# Side-chain changes in a minibinder against a Pseudomonadota transmembrane protein

The target is a transmembrane protein from Pseudomonadota, or possibly one domain of it.

Target sequence: MNLDDLTRHVLDFWFGAPDSAELGADRAIWFQSDPEFDQEVRDQFGEAHQLAAEGKLDDLMQTQKGALALIIILDQFSRNIYRNQGQAFATDLQAQQYAEAALKNDFGQGLLTVERKFFYMPFMHAEDLKLQEKSIELFIKLGDPNTLKFALCHRDQIIRFGRFPGRNQALGIKSTPAEEAFLKNPFC

Starting binder sequence: MLELLKKLFQEAVDLYFEVKKEYDNGDDDDDSEILEIIIRILEAIIEALAIIIADLKGSNKSPQQ

In silico complex, binder last:
Amino acid sequence: MNLDDLTRHVLDFWFGAPDSAELGADRAIWFQSDPEFDQEVRDQFGEAHQLAAEGKLDDLMQTQKGALALIIILDQFSRNIYRNQGQAFATDLQAQQYAEAALKNDFGQGLLTVERKFFYMPFMHAEDLKLQEKSIELFIKLGDPNTLKFALCHRDQIIRFGRFPGRNQALGIKSTPAEEAFLKNPFC
Amino acid sequence: MLELLKKLFQEAVDLYFEVKKEYDNGDDDDDSEILEIIIRILEAIIEALAIIIADLKGSNKSPQQ
């Protein structure tokens, strides 16, 4: 597997090609559950996700764009590939660790706002209050009010429940009455 | 109204990081306690503005949980 080609393929797929009208803007597909899109992710990136989960793609961390691609494979593609399954979240800790290392090396600098959003996303997905506070600081720095609102909602869930109740069904966890009430009218 | 709120949001964020820089350069003294209070106030303002701006725009969402 050529890692430069994988990087280019992941980033063009997720953000749009360098010359495309989509580059730099939010994409509707990021906010949707779409079985055809999920299948395309499995077909194109299922092998890369497996290798990343096994720790075999660490050389992607040598470059800014490679690190971003690795984080997207582990944090985002995992959720497309394993939609409604607990396995969707199995690589979240790996993505968090890569995101910490990437930011320590200033790999977030010079990227588009939408690209930095995905560098920071693993912290927003963490079921850990310390990482949630880091998420808030990062999304304040990002400067996008909408994304910050959702980061605040994620922190609130960890403060209130210690976990994300929206994951309970996929994980086979019985929701508490407080979590059930939240799930009827989720803020985020 | 929305353009004013966006301007206020950006100005608050800029000031927040300016104050944090001053706080990080200081010792743990009286000035640091004042700066810490200011940081918390700015955080509250930024968080409130983010919610207001997002709600006025409607239907904005975070990528996958």
């Amino acid at each position: 597997m050529n890692l430069d080609d994988l990087t280019r393929h992941v980033l063009d797929f997720w953000f749009g090609a360098p010359d495309s009208a989509e580059l730099g803007a939010d994409r509707a597909i990021w906010f949707q559950s779409d079985p055809e899109f999920d299948q395309e992710v499995r077909d194109q990136f299922g092998e890369a996700h497996q290798l990343a989960a096994e720790g075999k793609l660490d050389d992607l961390m040598q470059t800014q764009k490679g690190a971003l691609a690795l984080i997207i494979i582990l944090d985002q593609f995992s959720r497309n590939i394993y939609r409604n399954q607990g396995q969707a979240f199995a690589t979240d800790l790996q993505a968090q660790q890569y995101a910490e290392a990437a930011l320590k090396n200033d790999f977030g600098q010079g990227l588009l706002t939408v690209e930095r959003k995905f560098f920071y996303m693993p912290f927003m997905h963490a079921e850990d209050l310390k990482l949630q506070e880091k998420s808030i600081e990062l999304f304040i720095k990002l400067g996008d009010p909408n994304t910050l609102k959702f980061a605040l909602c994620h922190r609130d869930q960890i403060i209130r429940f210690g976990r994300f109740p929206g994951r309970n069904q996929a994980l086979g966890i019985k929701s508490t009455p407080a979590e059930e009430a939240f799930l009827k009218n989720p803020f985020c | 109204m929305l353009e004013l709120l966006k301007k206020l949001f950006q100005e608050a964020v800029d000031l927040y990081f300016e104050v944090k820089k001053e706080y990080d350069n200081g010792d743990d003294d009286d000035d640091s306690e004042i700066l810490e209070i200011i940081i918390r106030i700015l955080e509250a303002i930024i968080e409130a503005l983010a919610i207001i701006i997002a709600d006025l725009k409607g239907s904005n969402k975070s990528p996958q949980q």

All structures and binding outcomes described here are computed predictions, not measurements.

## Alanine 50 to glycine

Changing alanine 50 of the starting binder to glycine greatly impairs predicted binding. Ala50, in the second helix, rests its methyl group against the target's Pro145 and Leu148, whereas glycine only grazes Pro145. The binder's Glu43 also ends up near the like-charged Glu133 of the target. Glycine probably leaves a gap in a close hydrophobic fit, and it tends to destabilize helices too. The starting design remains the current lead.

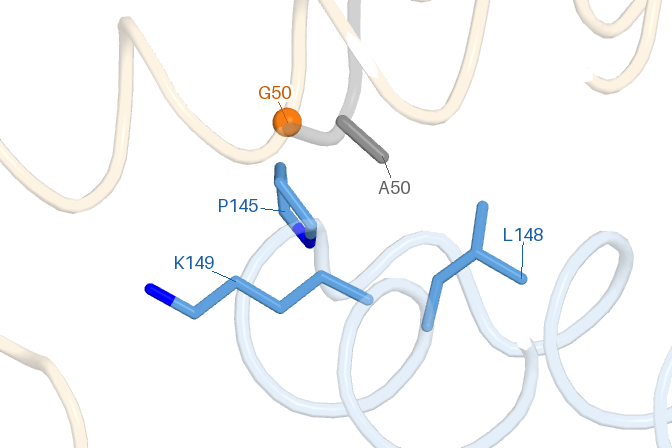
Alanine 50 to glycine beside Pro145, Leu148 and Lys149, with the old side chain in gray, the new in orange and target residues in blue. The close-ups each come from a single predicted structure, whose polar contacts are dashed; a bond that most other predictions lack is treated as absent in the text.

## Lysine 20 to asparagine

Lysine 20 to asparagine is a predicted setback. From the first helix, Lys20 forms a salt bridge with the target's Glu137, while the shorter, uncharged asparagine makes no lasting contact. The binder's Val13 and Phe17 also come away from target Ile140, although Glu43 now meets it. The charge pair may help hold this helix against the target, and the lysine stays.

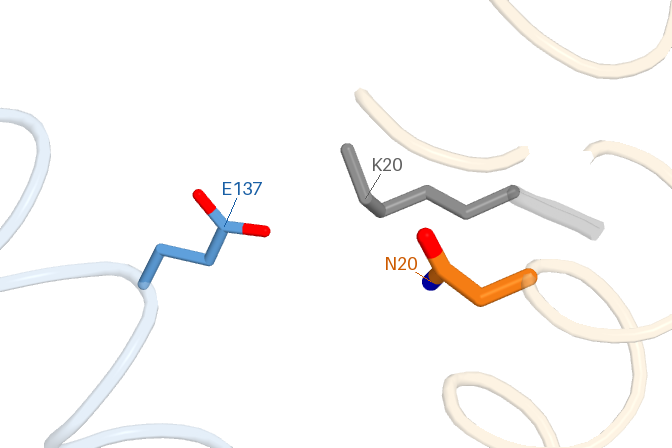
Lysine 20 to asparagine, shown with the target's Glu137.

## Phenylalanine 17 to glutamate

With phenylalanine 17 changed to glutamate, the binder is expected to bind about as before. Phe17, also in the first helix, lies against the target's Ile140 and Lys141. Glutamate keeps only the Lys141 contact, without forming a salt bridge. The ring may be dispensable because the binder's Val13, Tyr16 and Ile46 still cover Ile140. The change is not carried forward.

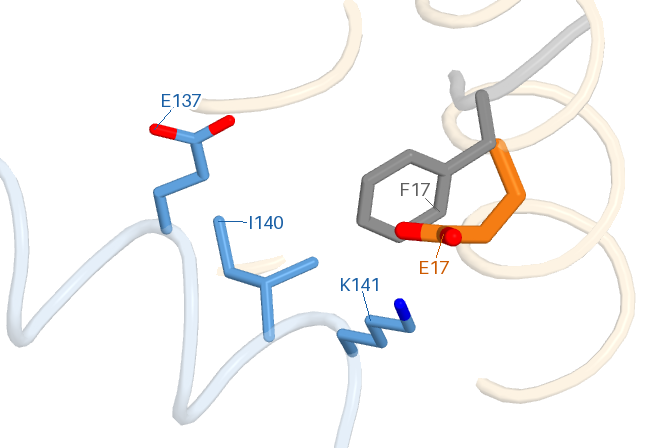
Phenylalanine 17 to glutamate, with the target's Glu137, Ile140 and Lys141.

## Glutamine 65 to histidine

For glutamine 65 to histidine, the prediction is essentially unchanged affinity. Gln65 ends the binder's C-terminal tail, touching the target's His154 and hydrogen bonding through its backbone to Arg79 and Arg167. Histidine retains only the Arg167 bond. That these losses cost so little suggests the terminal residue is a minor contributor. The current lead keeps its glutamine.

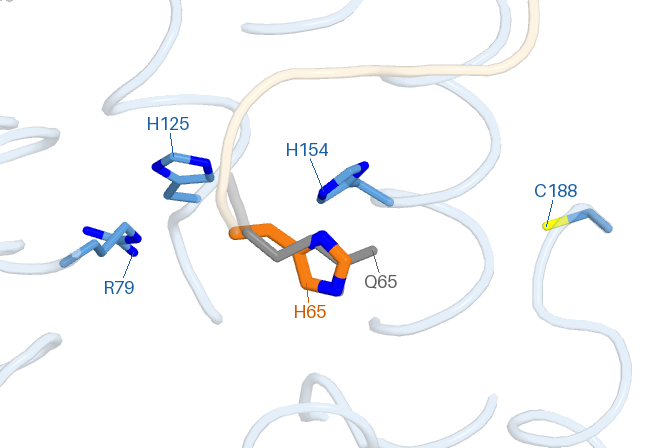
Glutamine 65 to histidine among the target's Arg79, His125, His154 and Cys188.

## Alanine 54 to histidine

Alanine 54 to histidine sends predicted binding downward. Ala54 sits in the second helix against the target's Lys149. Histidine keeps that contact and reaches Phe150 as well, but the neighboring binder residue, Asp55, loses its salt bridge to Lys149. The ring seems to need more room than the site offers, and the variant is set aside.

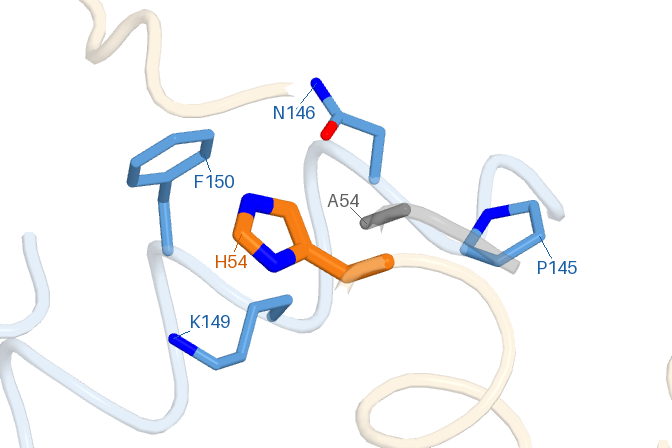
Alanine 54 to histidine, with the target's Pro145, Asn146, Lys149 and Phe150.

## Alanine 54 to leucine

Placed in the current lead, alanine 54 to leucine severely weakens modelled binding. Leucine adds the target's Pro145 and Asn146 to the Lys149 contact, but the rest of the helix is disturbed. The binder's Ala50 leaves target Leu148, Ile51 leaves Leu152, and Glu47 loses its salt bridge to Arg155. A new bridge from binder Arg40 to Glu133 comes with an unfavorable approach to Arg155. The likely explanation is that leucine wedges the helix out of its seat, so alanine stays.

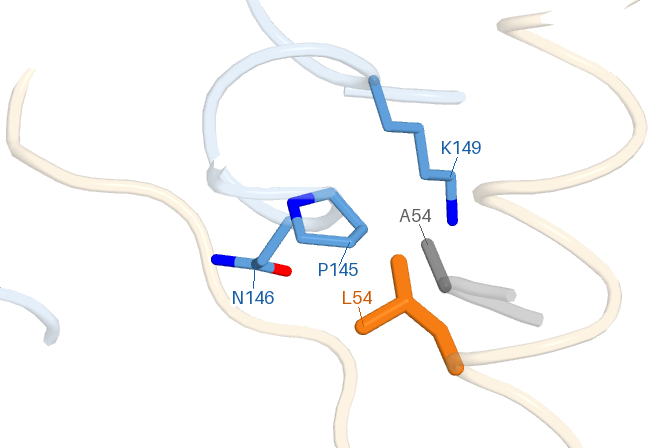
Alanine 54 to leucine, with the target's Pro145, Asn146 and Lys149.

## Alanine 54 to valine

Alanine 54 to valine also counts as a predicted loss, though a milder one than leucine. Valine likewise adds the target's Pro145 and Asn146 to Lys149, with nothing lost elsewhere, so the contacts alone do not explain the decline. Crowding would fit all three replacements, and valine's β-branch is also poorly suited to a helix. The current lead retains Ala54.

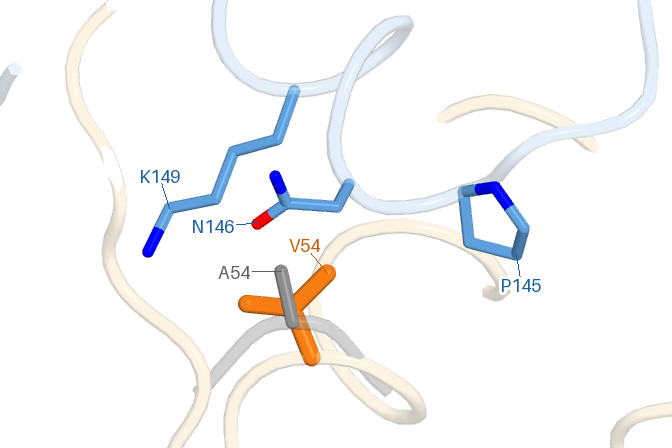
Alanine 54 to valine, with the target's Pro145, Asn146 and Lys149.

## Phenylalanine 9 to isoleucine

With phenylalanine 9 changed to isoleucine, the binder is predicted to bind far less avidly. Phe9 extends from the first helix onto the target's Gly143, Pro145 and Leu148, and isoleucine holds none of them. The second helix rearranges too: binder Glu43 replaces Glu47 as the partner of target Arg155, and Ile51 moves from Leu152 to Lys149. Hydrophobicity alone is apparently not enough, and the ring's reach and flat face probably matter. Phe9 is kept.

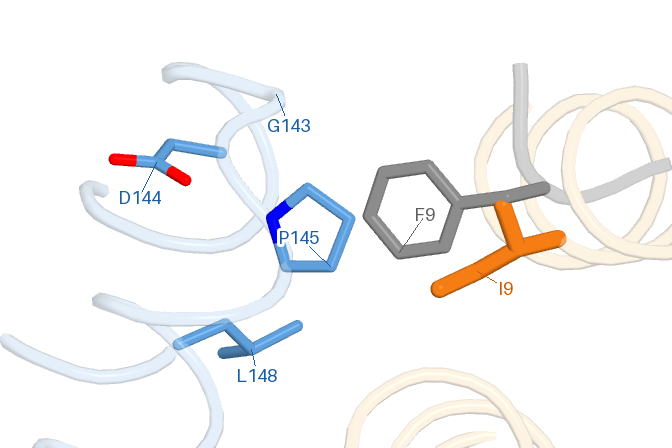
Phenylalanine 9 to isoleucine, with the target's Gly143, Asp144, Pro145 and Leu148.

## Glutamine 64 to asparagine

The predicted outcome of glutamine 64 to asparagine is a gain in affinity. In the tail, Gln64 hydrogen bonds to the target's Gln76, Asn80 and Arg83, leans on Arg79, and bonds through its backbone to His125. Asparagine preserves all of this, while adding a backbone hydrogen bond to Gln76 and closer packing against it. The same amide on a shorter arm plausibly draws the tail further into this polar site, with less flexibility to give up. This variant becomes the current lead.

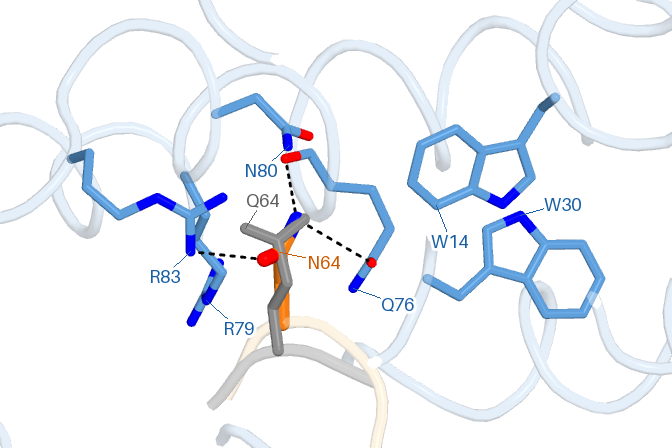
Glutamine 64 to asparagine among the target's Trp14, Trp30, Gln76, Arg79, Asn80 and Arg83.

## Valine 13 to tyrosine

Valine 13 to tyrosine takes predicted binding sharply down. Val13, in the first helix, touches only the target's Ile140. Tyrosine spreads onto Lys141 and Gly143 as well, and hydrogen bonds to the Lys141 backbone. Meanwhile the binder's Phe9 loses target Leu148, Phe17 loses Ile140, and the salt bridge from Glu47 to Arg155 breaks. The large ring appears to make its own contacts by displacing others, and the change is dropped.

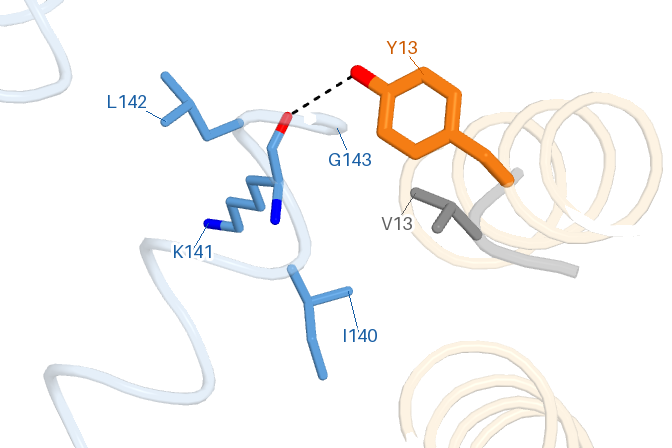
Valine 13 to tyrosine, with the target's Ile140, Lys141, Leu142 and Gly143.

## Glutamate 43 to lysine

Introduced into the current lead, glutamate 43 to lysine strengthens predicted binding. Glu43, in the second helix, has no stable partner on the target. Lysine forms salt bridges with the target's Glu133 and Glu137 and lies against Ile140, while the binder's Tyr16 gains packing and a hydrogen bond with Glu137. Reversing the charge suits this acidic patch, apparently enough to outweigh the nearby positive charge of target Arg155. The current lead now carries both Lys43 and Asn64.

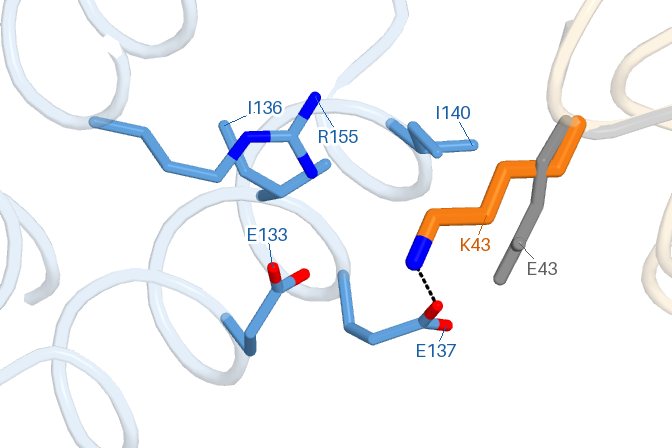
Glutamate 43 to lysine, with the target's Glu133, Ile136, Glu137, Ile140 and Arg155.

## Proline 63 to aspartate

Proline 63 to aspartate comes out neutral in the prediction. Pro63, in the tail, nestles among the target's Trp30, Phe31, Phe118 and Met121, whereas aspartate finds no persistent partner. The binder's Ser62 also leaves target Phe150, and Asn64 loses some of its hydrogen bonding to Gln76. One would expect a penalty for losing such a hydrophobic fit, and the contacts do not explain its absence. The proline stays.

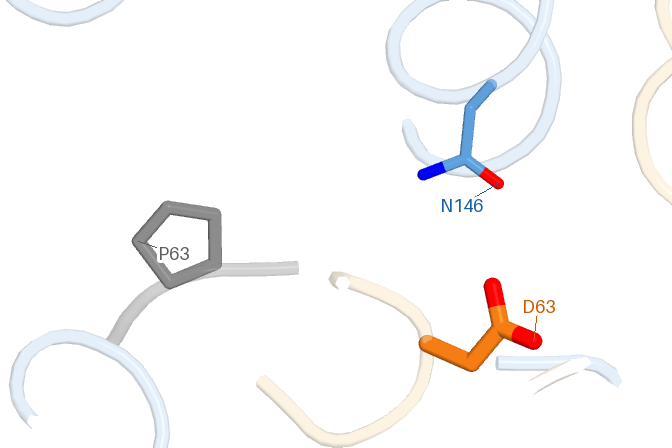
Proline 63 to aspartate, with the old binder laid onto the new pose and the target's Asn146 drawn.

## Glutamine 65 to histidine, alongside Lys43 and Asn64

With glutamine 65 changed to histidine in this newer background, the binder is again expected to bind much as before. Here Gln65 both touches and hydrogen bonds to the target's His154. Histidine gives that up, and binder Pro63 slips off target Trp30, but the backbone bonds to Arg79 and Arg167 survive. The terminal side chain again seems to matter little, and the current lead is unchanged.

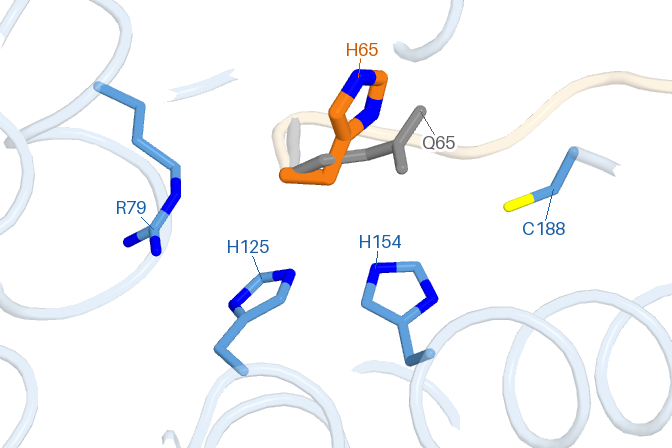
Glutamine 65 to histidine, with the target's Arg79, His125, His154 and Cys188.

## Serine 59 to valine

Serine 59 to valine yields no appreciable change in predicted affinity. Ser59, near the start of the tail, touches and hydrogen bonds to the target's Asn146. Valine cannot make that side-chain bond, but it stays against Asn146 and reaches Phe150, while binder Ala54 also meets Asn146. The extra packing may roughly repay the lost bond. The serine is retained.

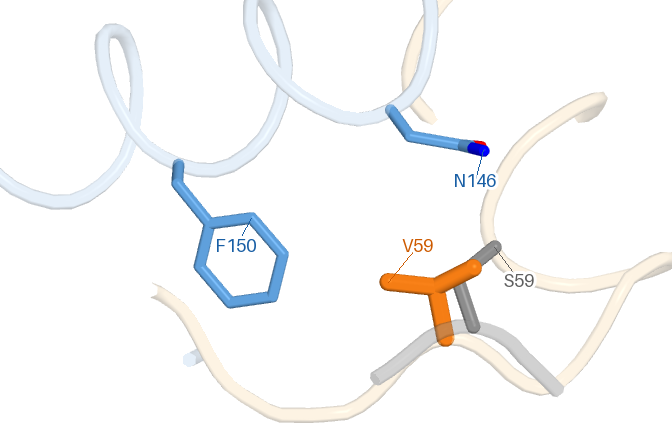
Serine 59 to valine, with the target's Asn146 and Phe150.

## Asparagine 60 to histidine

Asparagine 60 to histidine leaves modelled binding about level. Asn60 lies against the target's Phe31, whereas histidine only brushes Asn146 and Phe150. This tail position probably contributes little with either side chain, and the change is not adopted.

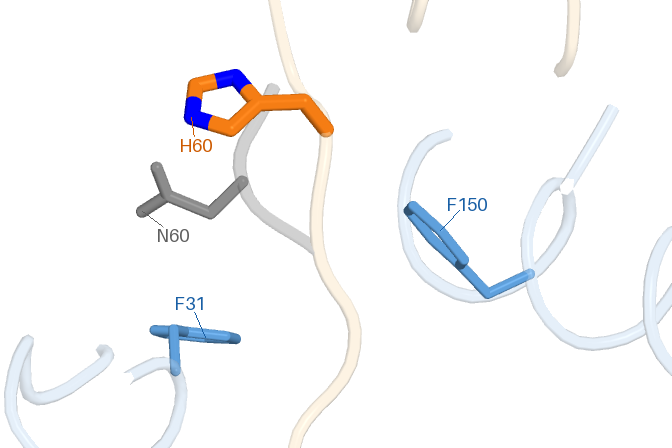
Asparagine 60 to histidine, with the target's Phe31 and Phe150.

## Phenylalanine 9 to valine

In the current lead, phenylalanine 9 to valine impairs predicted binding. Like isoleucine, valine fails to hold the target's Gly143, Pro145 and Leu148. The binder's Lys43 also loses its salt bridge to Glu137, despite new contacts from Lys20 to Glu137 and from the Lys61 backbone to Asn146. Both branched side chains seem too short to stand in for the ring, so Phe9 stays.

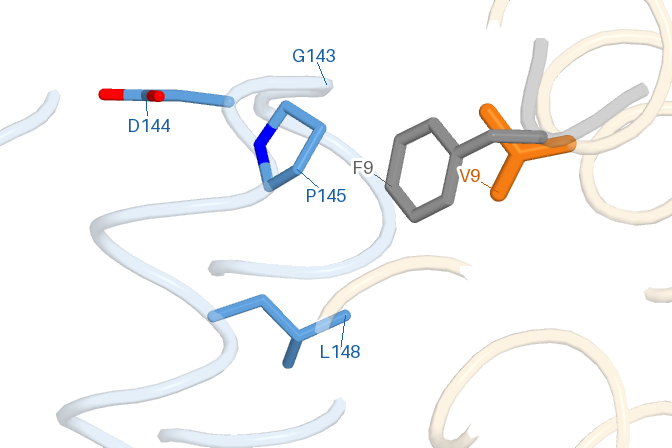
Phenylalanine 9 to valine, with the target's Gly143, Asp144, Pro145 and Leu148.

## The final design

The best design combines glutamine 64 to asparagine with glutamate 43 to lysine. It is predicted to bind far better than the starting binder, with a confidently modelled interface.

Final binder sequence: MLELLKKLFQEAVDLYFEVKKEYDNGDDDDDSEILEIIIRILKAIIEALAIIIADLKGSNKSPNQ

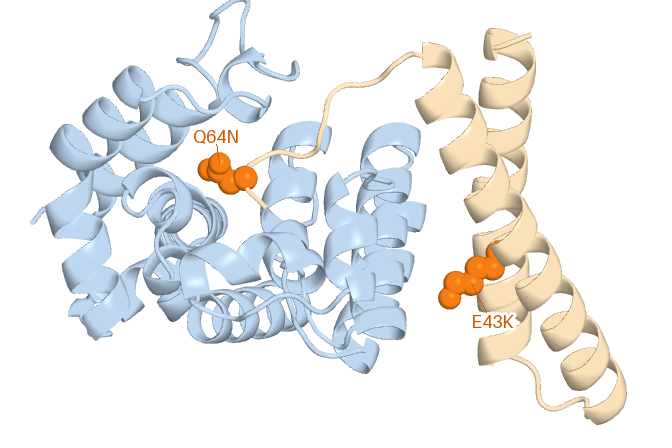
The whole final complex, with the target in pale blue, the binder in pale orange and the side chains that differ from the start as orange spheres.

## What this target wants from a binder

The predictions favor a close hydrophobic fit over the target's Ile140, Pro145 and Leu148. On the binder, that means an aromatic ring at position 9, a compact side chain such as valine at 13, and alanine at 50 and 54.

Beside this patch, they favor lysines at binder positions 20 and 43, facing the acidic surface of target Glu133 and Glu137. The salt bridges from binder Glu47 to Arg155 and Asp55 to Lys149 look worth preserving, though neither was tested directly. In the tail, the short amide of Asn64 is preferred for the polar site around target Gln76, Asn80 and Arg83. Binder positions 17, 59, 60, 63 and 65 tolerate the replacements tried, with no predicted benefit.

The predictions argue against shrinking Phe9 or Ala50, removing the charge at 20, or adding bulk at 13 or 54, where larger side chains touch more of the target yet weaken modelled binding.